# A nanobody against a cyanobacterial barstar family protein

The starting nanobody sat with CDR2 against a helical, acidic stretch of its target, a barstar family protein from Cyanophyceae. CDR3 reached across to neighboring loops. All structures and binding effects described here came from computational prediction, not measurement.

Target: MVSVEIELAKINDWESFHECFAIAMGFPKFYGKNMNAWEDCMLDISRPTTQGMTKVAVPQGEDLVLILSDASEFLEQHMEIFTALLNSTANVNRAKISIPGASKILLLLV

Starting nanobody: QVQLVESGGGLVQAGGSLRLSCAASGIVFLIFSLAWYRQDPGKQRALVARIALRGLTEYDDSVKGRFTISRDNAKNTVHLQMNSLKPEDTAVYYCNAQMLGTTDEYWGQGTQVTVSS

Predicted starting complex, target first:
Amino acid sequence: MVSVEIELAKINDWESFHECFAIAMGFPKFYGKNMNAWEDCMLDISRPTTQGMTKVAVPQGEDLVLILSDASEFLEQHMEIFTALLNSTANVNRAKISIPGASKILLLLV
Amino acid sequence: QVQLVESGGGLVQAGGSLRLSCAASGIVFLIFSLAWYRQDPGKQRALVARIALRGLTEYDDSVKGRFTISRDNAKNTVHLQMNSLKPEDTAVYYCNAQMLGTTDEYWGQGTQVTVSS
Repeated sequence: MVSVEIELAKINDWESFHECFAIAMGFPKFYGKNMNAWEDCMLDISRPTTQGMTKVAVPQGEDLVLILSDASEFLEQHMEIFTALLNSTANVNRAKISIPGASKILLLLV
Repeated sequence: QVQLVESGGGLVQAGGSLRLSCAASGIVFLIFSLAWYRQDPGKQRALVARIALRGLTEYDDSVKGRFTISRDNAKNTVHLQMNSLKPEDTAVYYCNAQMLGTTDEYWGQGTQVTVSS
């Protein structure tokens, strides 16, 4: 199991959302800073780092845990962004549901 | 049986355009990252363009602004629009499909692109 902490307190708009995730996950230089690009990067996390889009890699059969700190405050202040994160996480997991051993994204709210 | 079939290659004058197409059978592109590679004589295949499932694209610097990769999941195809072609673009171009989250991949047989000066 691989974990990555996301400090939601540092996110106050869409630009900081994309920057925070790009740094934490090691998204590629060509990252387009939109939720389709976010999903594409997160869909590819099981690939070996030499072939994948992200520096963070999750072995097949293991999951990624995103530790979302200050989640209650973030929900109150940035409901739109939080909802988009949840929806995109669900989209990524659903796209991989039929692939045996595919890494899923688990959200841990703290 | 998986098959990737390229088409659209050929001979074109410098400054011209070509549109490469790749059609798949035996797999459905919906769970694949798609790419075009080129191979020069005596060299390894090099990435030209890649398009991920949701549309994120990557281009080699030498083709950026001139080439456009696109995918049509409903038709199970991927395309490379090649504009402002230069003699340096002459190579065999290969279609590549890599399964989401794995190292499993498939290759086409290649299509020759020749750009005359």

Numbering is sequential along each chain, not by an antibody scheme. The backbone of binder residues 53 to 56 hydrogen-bonded to target D40, while binder R54 formed a salt bridge with target E39. Binder L56 and E58 lay against target F30. In CDR3, Q98 hydrogen-bonded to target R47 and Q51, and L100 rested on target L43 and I99.

## The CDR3 edge and the loop around target D40

Our calculations indicated that M99L was roughly neutral toward complex formation. The methionine had grazed target R47, and the leucine only brushed target I99. Neither contributed much contact, and M99 stayed.

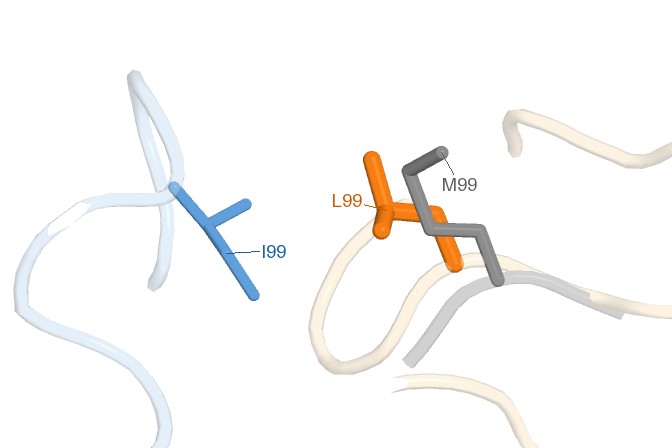
M99L beside target I99, with the old side chain gray, the new one orange and target residues blue. Throughout, dashed lines are the polar contacts of just the one model drawn; the text counts only contacts that most of the models share.

L53I/R54P made predicted binding much weaker, leaving no reliable pose. Proline removes both the charge that paired with target E39 and a backbone NH in the loop around target D40. That was a plausible cause, though the pair did not isolate it.

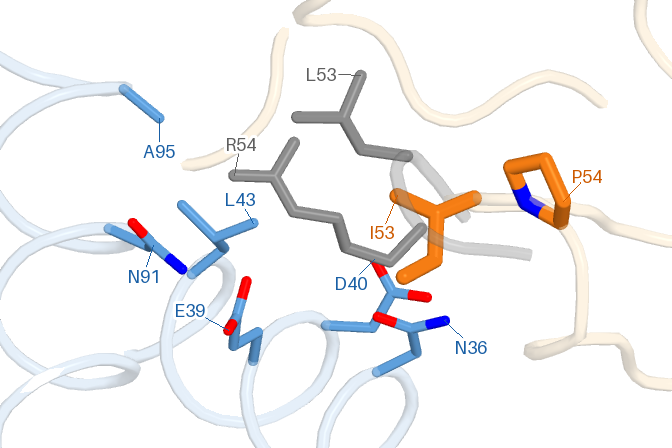
L53I/R54P laid onto the earlier pose, near target E39, D40 and L43.

Against the starting design, L56G/E58W lost heavily on predicted affinity and could not be placed with confidence. Both original residues had touched target F30. Glycine gave up the leucine's packing, while tryptophan replaced an acid with a bulky ring, and either could have been responsible.

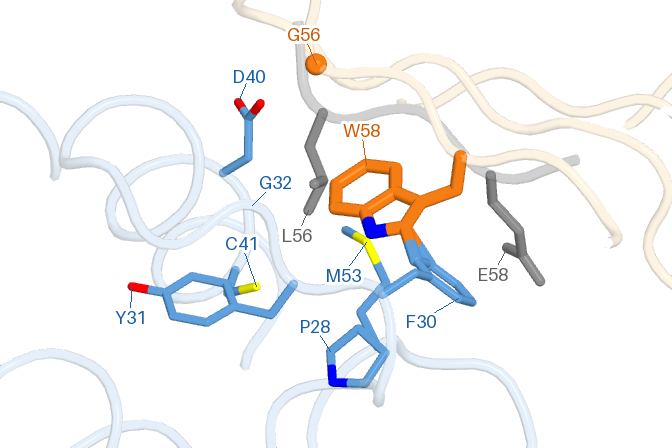
L56G/E58W near target F30, D40 and M53.

The modelled interface after L56F/Q98F/L100K was far less stable, with no dependable pose. Together the edits enlarged a packed leucine, removed the glutamine that bonded to target R47 and Q51, and put a charge where leucine had met hydrophobic target L43 and I99.

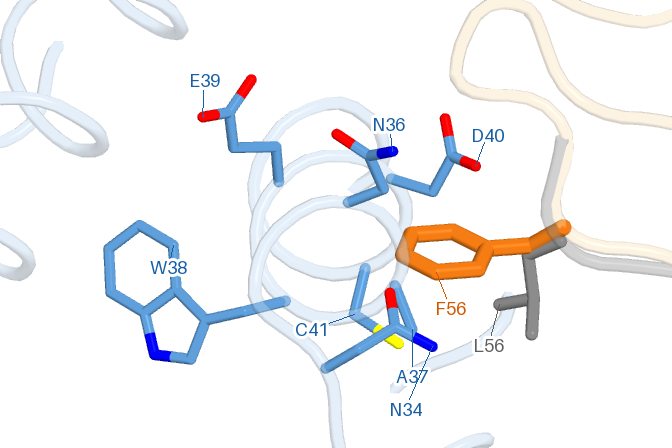
L56F laid onto the earlier pose, near target N36, A37 and D40.

Our calculations indicated that L53I alone favored complex formation, and it became the best design so far. Like leucine, isoleucine packed on target L43 and kept the backbone bond to target D40, so the contacts did not explain the gain. The result did point to proline as the problem in L53I/R54P.

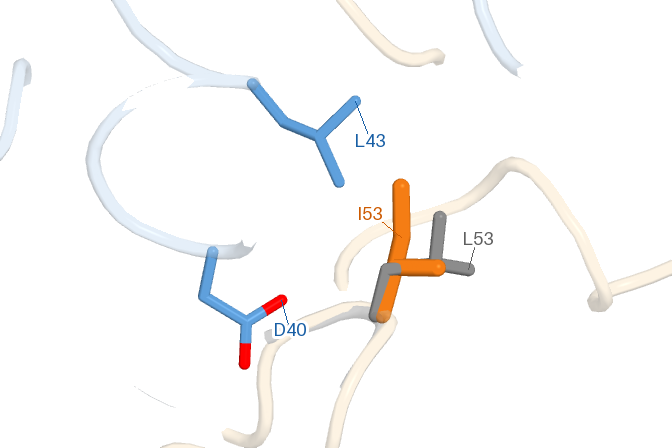
L53I with target D40 and L43.

I53V/R54W/T102Y made predicted binding much weaker, and no convincing complex emerged. Valine shortened the side chain on target L43, tryptophan removed the salt bridge to target E39, and tyrosine added bulk where threonine had skimmed target R47 and I99. Their effects could not be separated.

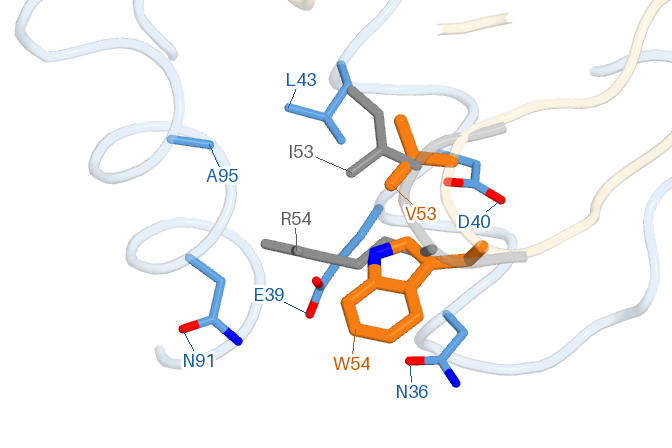
R54W and I53V near target E39, D40 and L43.

Against the best design so far, R54Y lost on predicted affinity. Tyrosine kept the backbone bond to target D40 and packed along target N36, E39, D40 and L43, while binder Q98 gained packing on target R47. In this setting, the extra packing apparently did not repay the lost salt bridge.

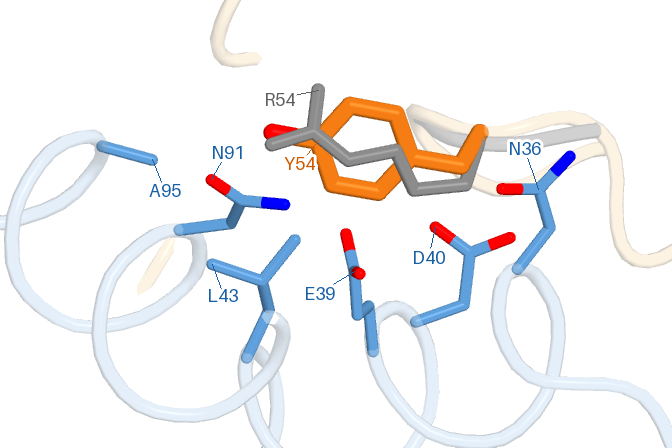
R54Y with target N36, E39, D40 and L43.

## CDR1 and the target loop at R47 and Q51

The modelled interface after L30P/Q98R was more stable, and both edits were carried forward alongside I53. Binder position 30 made no consistent target contact before or after. At 98, a hydrogen bond to target R47 gave way to packing on target Q51. Proline may have stiffened CDR1, or arginine may have suited the acidic surface nearby, but neither was tested alone.

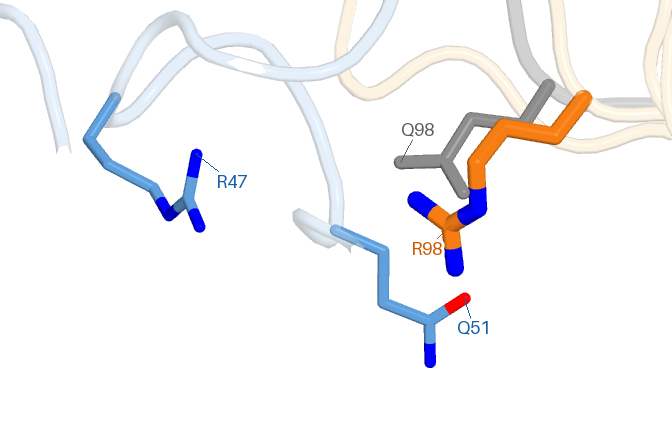
Q98R beside target R47 and Q51.

## The patch at target F30 and the CDR2 turn

Our calculations indicated that E58K strongly disfavored complex formation, with no trustworthy pose. The glutamate had packed on target F30 without a salt bridge, so its contacts did not explain such sensitivity to charge reversal.

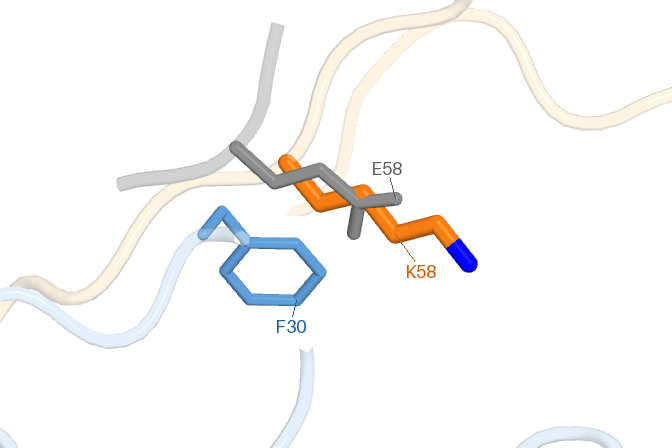
E58K beside target F30.

E58D made predicted binding weaker. Aspartate still touched target F30, but the nanobody shifted. With the charge unchanged, this suggested that glutamate's reach mattered too.

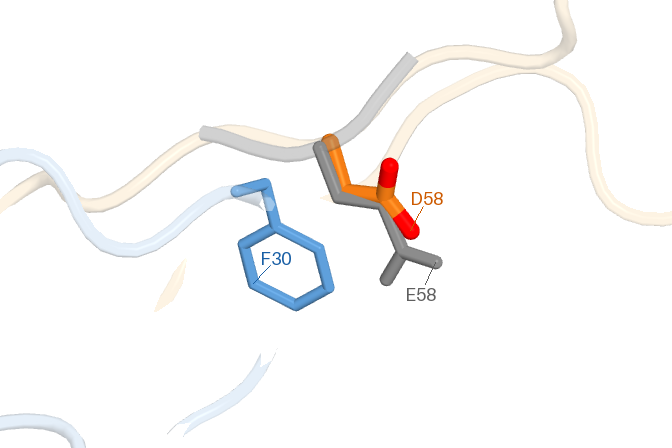
E58D beside target F30.

Against the best design so far, L56P lost badly on predicted affinity and gave no confident placement. Leucine had packed among target F30, A37, D40 and M53, with its backbone bonded to D40. Proline has neither that reach nor a backbone NH, and probably disrupted both roles.

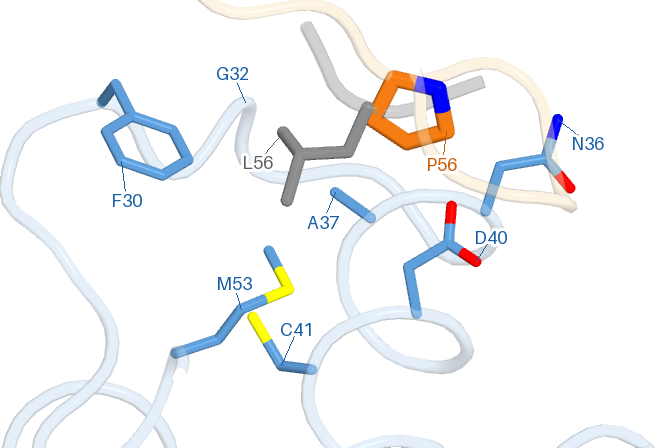
L56P near target F30, A37, D40 and M53.

The modelled interface after A52N/E58H was far less stable, and its pose was unresolved. Asparagine may have crowded target D40, where alanine had fitted. However, the other edits at 58 suggested that losing glutamate could itself be costly.

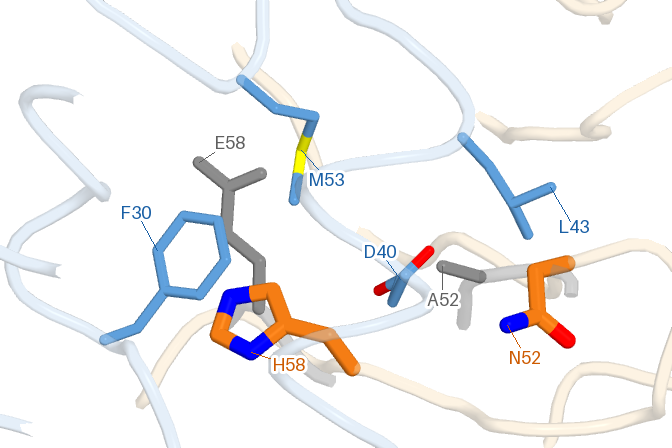
A52N/E58H near target F30, D40 and M53.

Our calculations indicated that G55E strongly disfavored complex formation. Glutamate kept the backbone bond to target D40 and added hydrogen bonds to target N34 and N36, and binder I31 gained packing on target I99. Yet binder R98 and T103 lost their packing on target Q51 and T49, respectively. An acid near target D40, or strain in a turn suited to glycine, may have outweighed the new bonds.

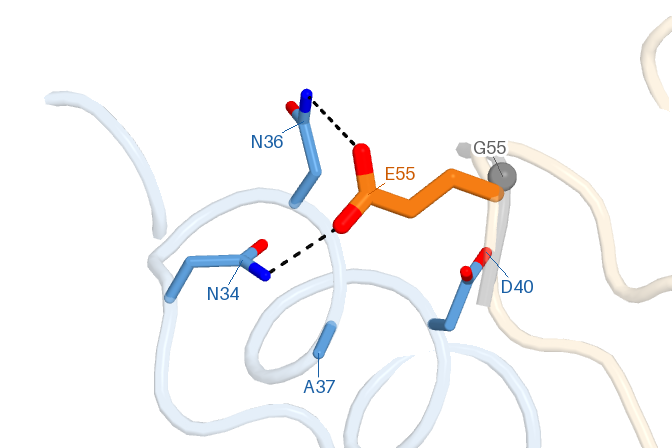
G55E with target N34, N36, A37 and D40.

R54Y, now made in the design carrying P30 and R98, made predicted binding much stronger and was kept. As before, tyrosine traded the salt bridge for packing along target N36, E39, D40 and L43. This time CDR1 also engaged: binder F29 packed on target P100 and binder F32 on target D40 and L43, while binder I53 left L43. Only L30P/Q98R distinguished the two backgrounds, so that pair probably allowed the ring and CDR1 to settle against the target together.

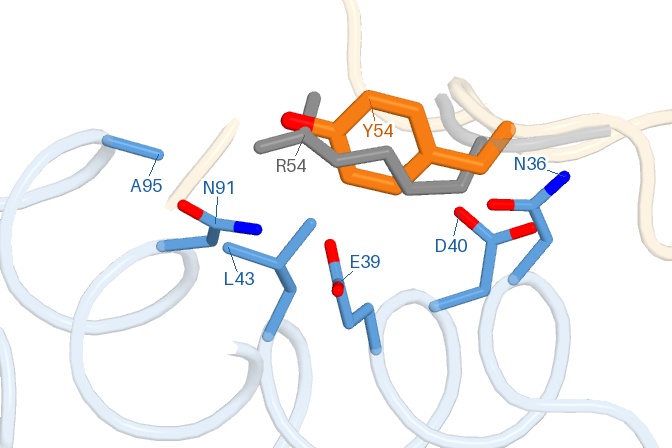
R54Y with target N36, E39, D40 and L43.

Against this new best design, I53H/L56W lost heavily on predicted affinity. Both positions kept their backbone bonds to target D40, histidine reached target L43, and binder L100 gained target K96. Tryptophan retained the leucine's partners except target Y31. These modest changes did not explain so large a loss, although the rings may have fitted poorly.

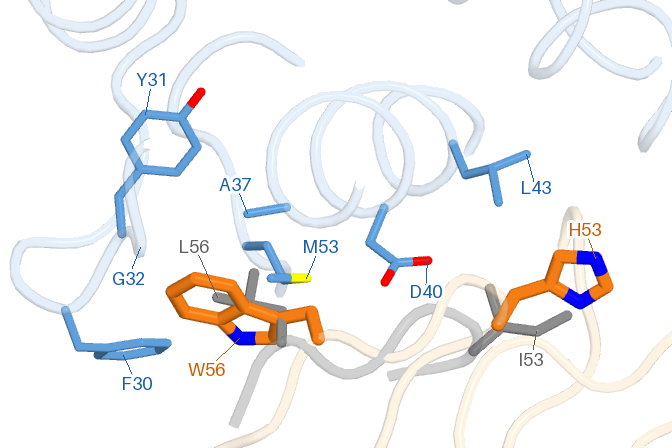
L56W and I53H near target F30, Y31, D40 and L43.

## The surface around target I99

The modelled interface after L100F was less stable. Phenylalanine packed on target L43 and I99, just as leucine had. The rigid ring found no new partners and perhaps matched this surface less well than a branched aliphatic chain.

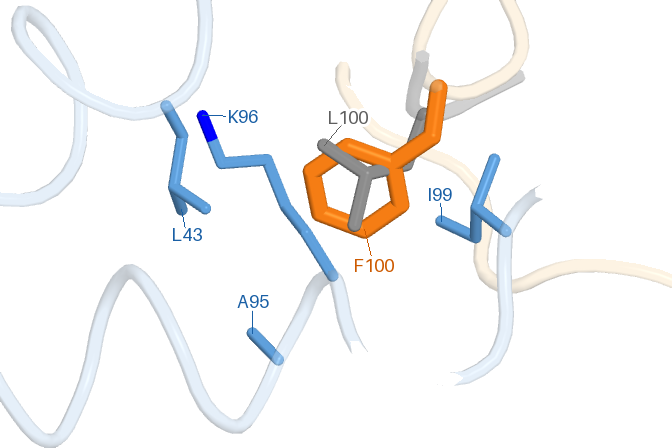
L100F near target L43, A95, K96 and I99.

Our calculations indicated that F29Y/I53L/G101A favored complex formation, and all three edits were kept. Binder Y29 touched target I99 as well as P100, and the restored L53 packed on target L43. Where glycine had only grazed target Q60, A101 bonded to it through the backbone and packed on target K96, I99 and A102.

Nearby, binder L100 gained target A95 and K96, and binder M99 made a backbone bond to target R47. The broader CDR3 contact may have offset the loss of binder L56's packing on target M53 and of a salt bridge that binder R98 had by then formed with target D44. No single edit could be credited.

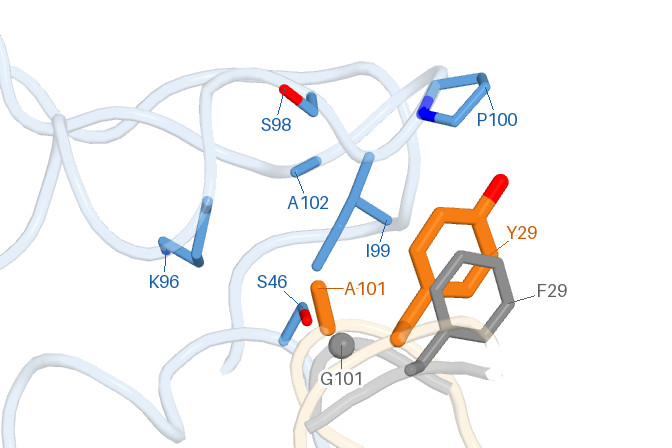
G101A and F29Y near target K96, I99, P100 and A102.

## The CDR2 base beside target D40

A52Y made predicted binding weaker. Tyrosine extended alanine's contact with target D40 to target F30 and M53, but binder R98 lost its packing on target Q51. The larger side chain may have disturbed the seating of the neighboring loops, and A52 stayed.

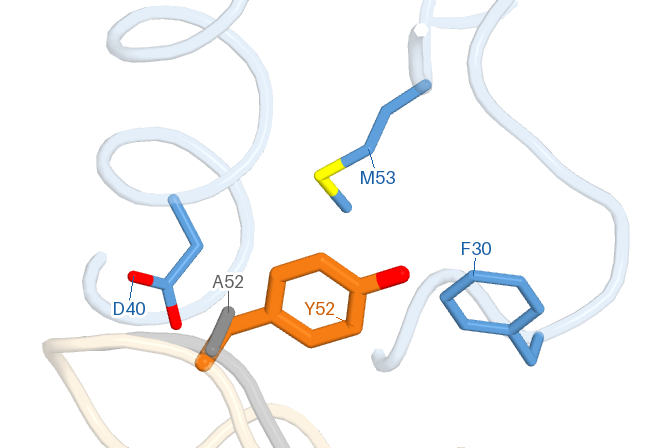
A52Y with target F30, D40 and M53.

## What the target wants from a binder

The best design overall differed from the start by F29Y/L30P/R54Y/Q98R/G101A. It had a confidently modelled interface and far better predicted binding.

Final nanobody: QVQLVESGGGLVQAGGSLRLSCAASGIVYPIFSLAWYRQDPGKQRALVARIALYGLTEYDDSVKGRFTISRDNAKNTVHLQMNSLKPEDTAVYYCNARMLATTDEYWGQGTQVTVSS

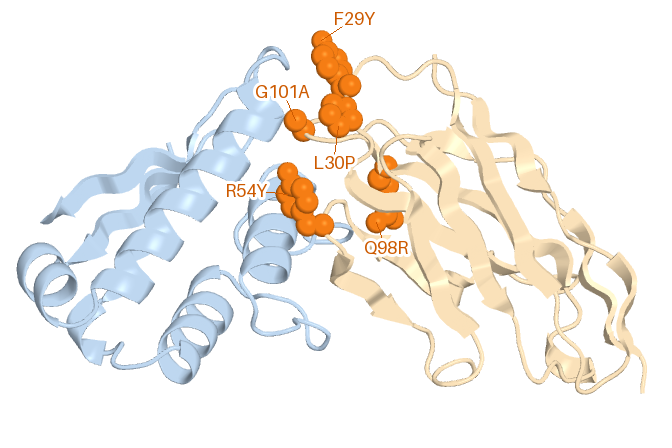
The final complex, with the target pale blue, the binder pale orange and side chains that differ from the start as orange spheres.

The predictions favored a CDR2 whose backbone at 53 to 56 bonded to target D40, with a small alanine at 52 and glycine at 55. They favored leucine or isoleucine at 53, and L56 and E58 against target F30. Tyrosine at 54 was preferred to arginine only once P30 and R98 were present, when binder F32 also packed on target D40 and L43.

Around target I99, the predictions favored binder L100, with A101 and Y29 as a jointly introduced pair. Binder R98 packed on target R47 and Q51 despite sharing R47's charge, and the backbone of binder M99 and T102 bonded to R47.

The calculations argued against proline at binder 54 or 56, glutamate at 55, added bulk at 52 or 100, and shortening or reversing the acid at 58. Rings at 56 also fared badly, though they were tried only in combination. Extra contacts alone did not ensure better predicted binding, and an edit's value could depend on the other loops.